The target is pyruvate synthase from an unclassified Caldivirga, possibly a single domain of it: MEKLNRVDVTFYGRGGQGAVTAAQVLAEAAIHSGLFASAFPEYGAERRGAPVRAYVRIANQYLGIREPIEKPDISVVFDTRLVEIFNIINITNPNGVIVINSGEDYARQLMSRFKGKVVYVDAYGISMKYLGRAIVNTPMLGALLRVINMVNIEVVKDLIKSTFRGRVGQLNADAIDEAYKAARVIP

The starting binder is a nanobody, numbered sequentially along its chain: QVQLQESGGGLVQAGDSLRLSCAASGRTSRIQLMGWFRQAPGKEREFVAASSSKTYYADSVKGRFTISRNNAKNTVYLQMNSLKPEDTAVYYCVAGRFVFEDLITLEEGYSYWGQGTQVTVSS

All structures and binding changes here are computed predictions, not measurements.

Variant G96A is predicted to enhance affinity. Gly96, at the base of the binder's CDR3, makes no lasting target contact, whereas alanine grazes the target's Thr163, and binder Ser111 now rests against that threonine too. The methyl group adds little surface, so it may help mainly by steadying the loop. This variant becomes the current lead.

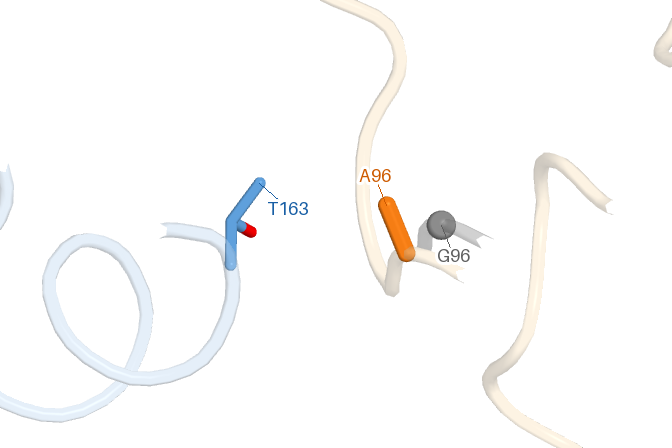
G96A beside target Thr163, with the old side chain in gray, the new one in orange and the target in blue. Only one of the repeated predictions is pictured each time, with dashes for its possible hydrogen bonds; a bond that most other predictions lack is treated as absent in the text.

With R97Y, the modelled complex seems much more loosely bound. Arg97 in CDR3 forms a salt bridge with Glu28 on a target helix. Tyrosine cannot supply that positive charge, and its rigid ring may fit poorly where a flexible chain lay. The model finds no reliable placement for this variant, and arginine stays.

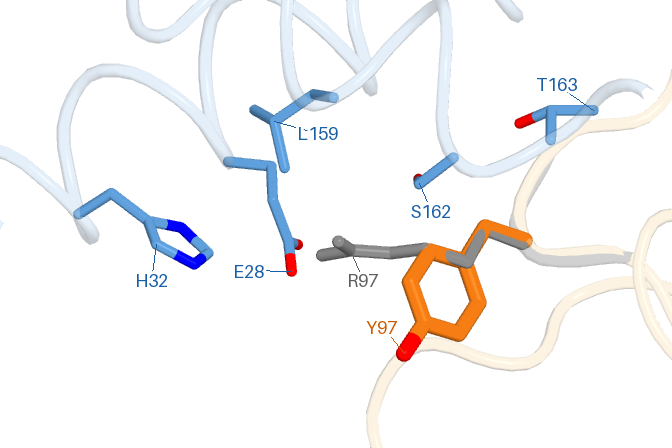
R97Y laid onto the earlier pose, near target Glu28, His32 and Thr163.

Given F98K, the variant is expected to fall far short of the current lead in binding. Phe98 in CDR3 lies across the target's helical residues Thr21, Gln24, Val25, Glu28, Leu159 and Thr163. With lysine, the binding mode becomes uncertain. Although Glu28 offers an opposite charge, a slender, charged chain is probably a poor substitute for a ring covering so much nonpolar surface.

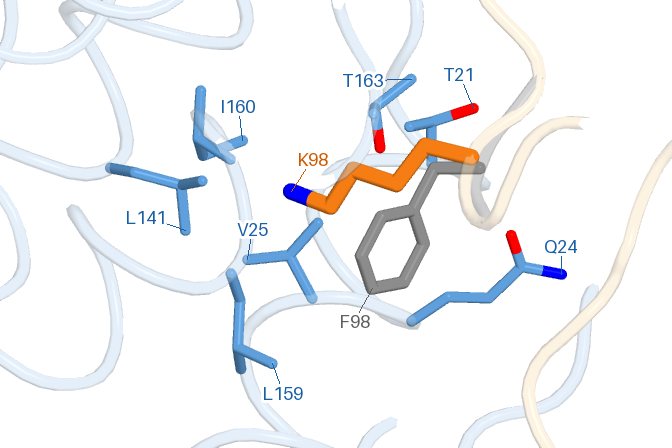
F98K laid onto the earlier pose, among target Thr21, Val25, Leu159 and Thr163.

Taken on its own, R30E appears binding-neutral in the prediction. Arg30 in CDR1 lies against target Glu28 and pairs with its charge, so glutamate replaces an attraction with a likely repulsion. Elsewhere, binder Glu101 gains a salt bridge to target Arg48 while binder Asp102 loses one to Arg133. These shifts may compensate, or the Arg30 pairing may simply matter little. The current lead is kept.

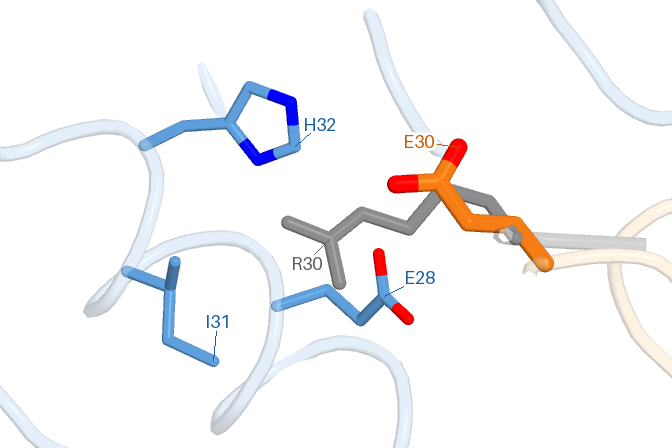
R30E near target Glu28, Ile31 and His32.

Once F100L is introduced, the nanobody is predicted to become a far weaker binder. The ring of Phe100 in CDR3 nestles against the target's Thr21, Thr163 and Phe164. Leucine is also hydrophobic, yet it yields no trustworthy pose. This suggests that the site needs the reach and flat face of an aromatic ring, so phenylalanine remains.

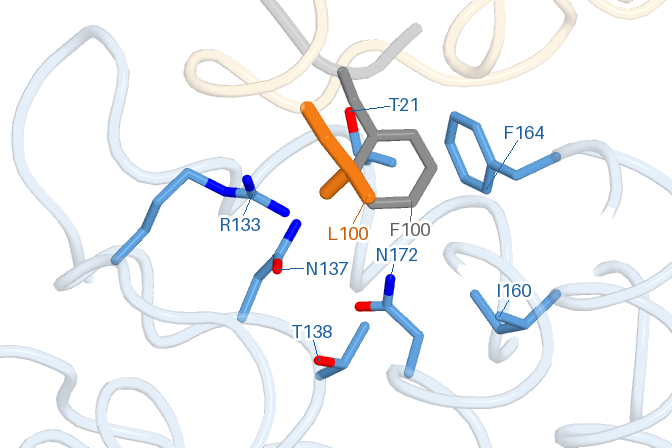
F100L among target Thr21, Thr138, Ile160 and Phe164.

The computed effect of L103Y is a large improvement in binding over the current lead. Leu103 in CDR3 touches Arg133 and Phe164 in the target's loops, and tyrosine keeps both while extending to Ile135 and Val168. Binder Phe100 also reaches Thr138 and Ile160, and binder Arg97 gains a backbone hydrogen bond with Thr163. The broader ring seems to fill this mostly hydrophobic patch well enough to outweigh losing the Asp102 salt bridge and a Ser111 hydrogen bond. L103Y joins G96A in the current lead.

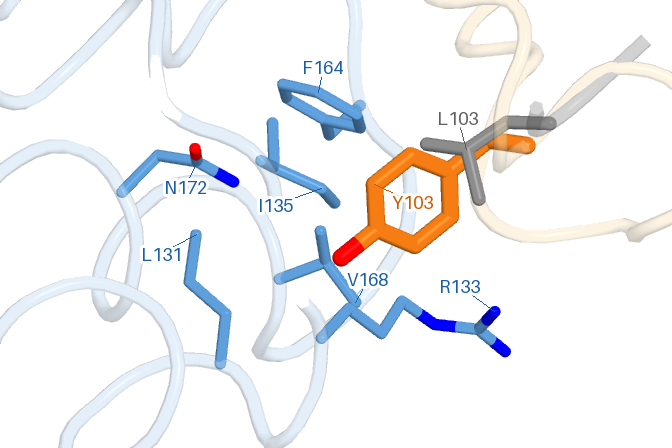
L103Y among target Arg133, Ile135, Phe164 and Val168.

Variant F98L is predicted to lower affinity. Leucine keeps the backbone hydrogen bond with target Thr163 and still touches that residue and Val25, but it gives up the ring's contacts with Gln24, Glu28 and Leu159. A smaller hydrophobic side chain apparently holds the pose while covering too little of the helices, and it is not adopted.

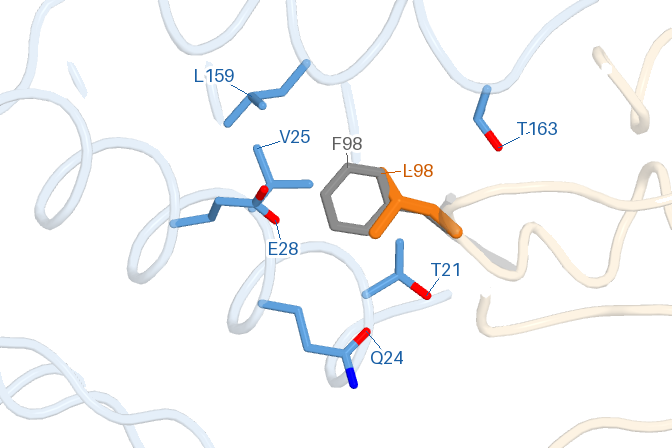
F98L beside target Gln24, Val25, Glu28, Leu159 and Thr163.

With E101V, the modelled complex seems just as tightly bound. Both glutamate and valine at this CDR3 position only brush Gly16 in a target loop, although binder Phe100 slips away from Thr138 in the variant. Such different side chains giving similar results suggests that position 101 contributes little. The current lead keeps glutamate.

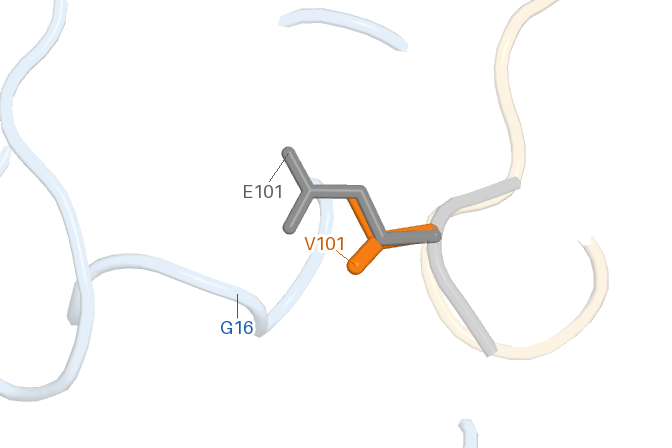
E101V next to target Gly16.

Given R97L/F100G, binding is expected to fall well below that of the current lead, and no dependable pose emerges. Leucine cannot make Arg97's salt bridge to target Glu28, while glycine removes the ring that meets Thr21, Thr138, Ile160, Thr163 and Phe164. Either loss could be enough, since each position has already proved sensitive on its own.

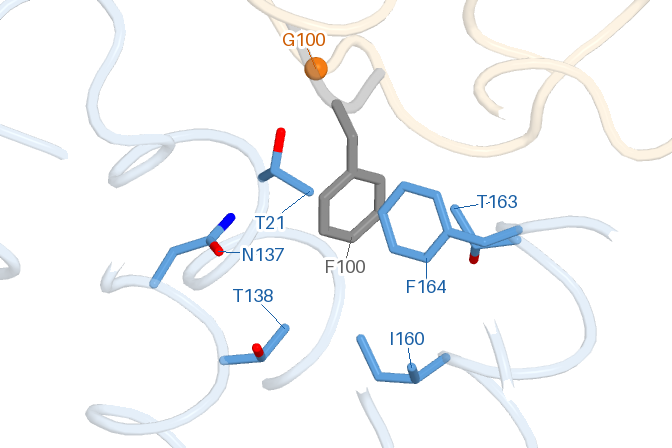
F100G, from R97L/F100G, among target Thr21, Ile160, Thr163 and Phe164.

Taken together, F100L/L106S appear to strongly disfavor binding in the model, which cannot settle on a placement. Leu106 in CDR3 only skims target Arg133, whereas Phe100 is surrounded by target residues. The earlier result for F100L alone makes the missing ring the likelier cause, and the effect of serine at 106 stays unknown.

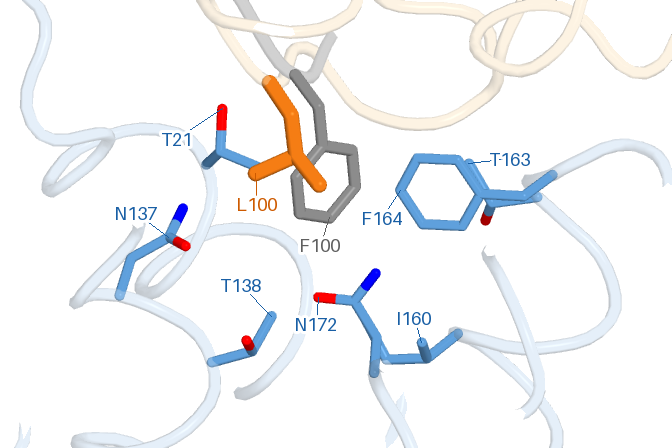
F100L, from F100L/L106S, among target Thr21, Thr138, Ile160 and Phe164.

Once F98I/Y103L are introduced, the nanobody is predicted to bind far more weakly, with no well-defined pose. The pair removes the ring lying across the target's helices and the ring spanning Arg133, Ile135, Phe164 and Val168. Leucine was already less favorable at each position separately, and isoleucine, which branches near the backbone, may fit position 98 awkwardly. The two contributions cannot be separated here.

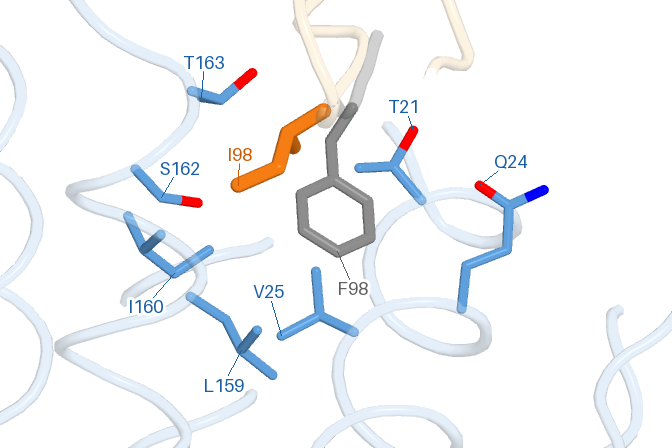
F98I, from F98I/Y103L, laid onto the earlier pose near target Val25, Leu159 and Thr163.

The computed effect of F98Y/S111A is an improvement in binding over the current lead. Tyr98 keeps the phenylalanine's contacts, reaches target Thr21 and adds a hydrogen bond to Glu28. Ala111, late in CDR3, gives up serine's hydrogen bond to the backbone of target Ser162 but retains its backbone pairing and contact with Thr163. Binder Arg97 also settles against Thr163, while Arg30 lies less closely against Glu28. The tyrosine hydroxyl is a plausible source of the gain, though neither mutation is tested alone. Both enter the current lead.

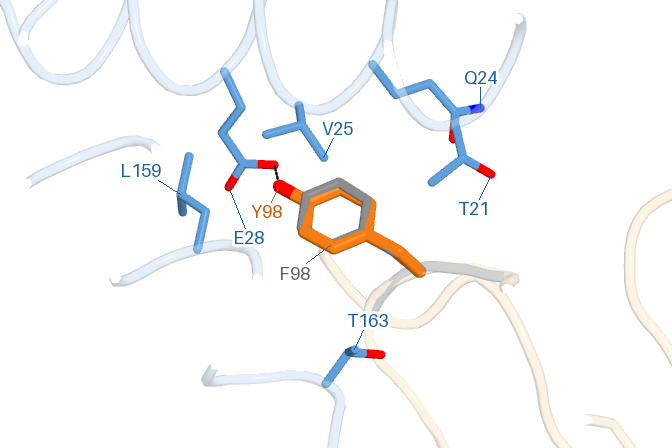
F98Y, from F98Y/S111A, beside target Thr21, Val25, Glu28 and Thr163.

Variant Y103E/E108Q is predicted to lower affinity sharply, leaving its position on the target unresolved. Glutamate puts a charge where Tyr103 covered the target's Ile135, Phe164 and Val168, which is probably costly despite the nearby Arg133. Glu108 in CDR3 pairs backbone to backbone with target Arg165 and touches Val168. Glutamine could in principle do both, so position 103 is the stronger suspect, but that is unproven.

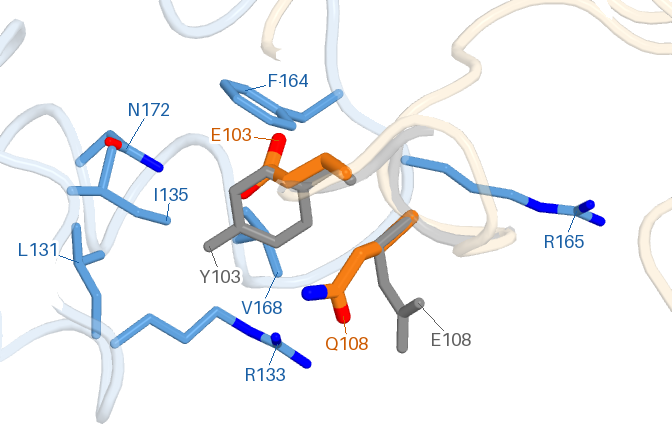
Y103E/E108Q laid onto the earlier pose, near target Arg133, Phe164, Arg165 and Val168.

With G109L, the modelled complex seems much more loosely bound. Gly109 in CDR3 lightly touches target Thr163 and Phe164, and leucine presses against Phe164. Binder Asp102 and Tyr103 gain hydrogen bonds with Arg133 and Asn172, but Arg97 loses its backbone bond with Thr163 and Tyr98 leaves Leu159. These exchanges do not clearly explain so large a drop. The loop may need glycine's small size or flexibility here, and the current lead retains it.

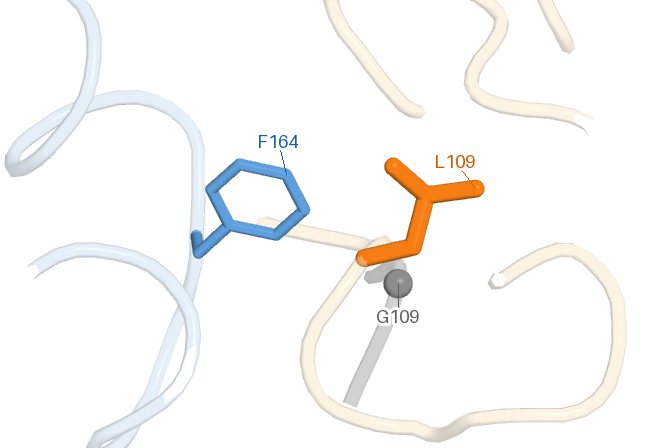
G109L next to target Phe164.

Given Y103A, the variant is expected to fall short of the current lead in binding. Alanine keeps no stable hold on the target's Arg133, Ile135, Phe164 or Val168, and binder Phe100 loses Thr138. Binder Asp102 recovers its salt bridge to Arg133, which apparently cannot make up for the missing ring. Tyrosine stays.

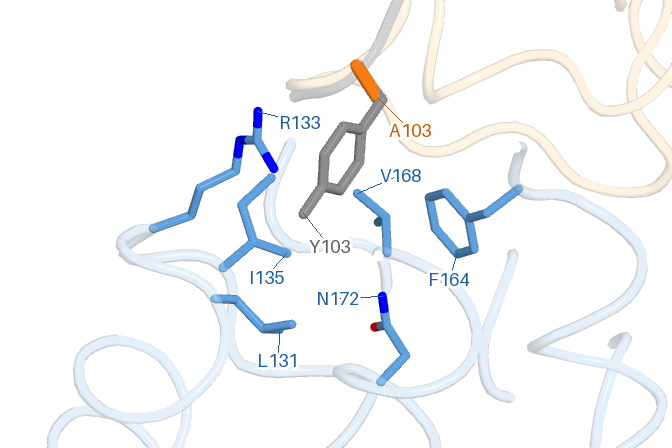
Y103A among target Arg133, Ile135, Phe164 and Val168.

The best design overall is G96A/F98Y/L103Y/S111A, which has a confidently modelled interface and is predicted to bind far better than the starting nanobody: QVQLQESGGGLVQAGDSLRLSCAASGRTSRIQLMGWFRQAPGKEREFVAASSSKTYYADSVKGRFTISRNNAKNTVYLQMNSLKPEDTAVYYCVAARYVFEDYITLEEGYAYWGQGTQVTVSS

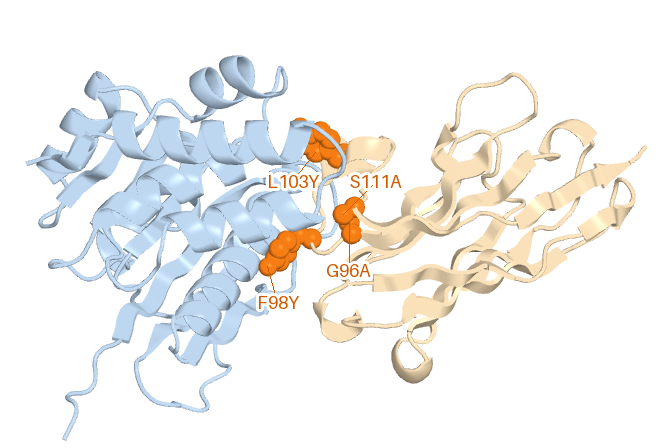
The final complex, with the target in pale blue, the binder in pale orange and the mutated side chains as orange spheres.

For this target, the predictions favor a CDR3 that presents aromatic rings at positions 98, 100 and 103. Position 98 covers the helical surface around target Val25 and Leu159, and tyrosine there can also hydrogen-bond to Glu28. Phe100 sits among the target's Thr21, Ile160 and Phe164, while Tyr103 spans the patch from Arg133 and Ile135 to Val168. Beside these rings, the predictions favor arginine at 97 to pair with Glu28, and small residues at 96, 109 and 111, where the loop runs close to target Thr163. Backbone hydrogen bonds with Thr21, Thr163 and Arg165 complete the modelled fit.

Binder positions 30 and 101 appear tolerant of the changes tried. The predictions argue against replacing the rings with aliphatic or charged side chains, giving up Arg97, or adding bulk at 109, even when a new contact appears in exchange.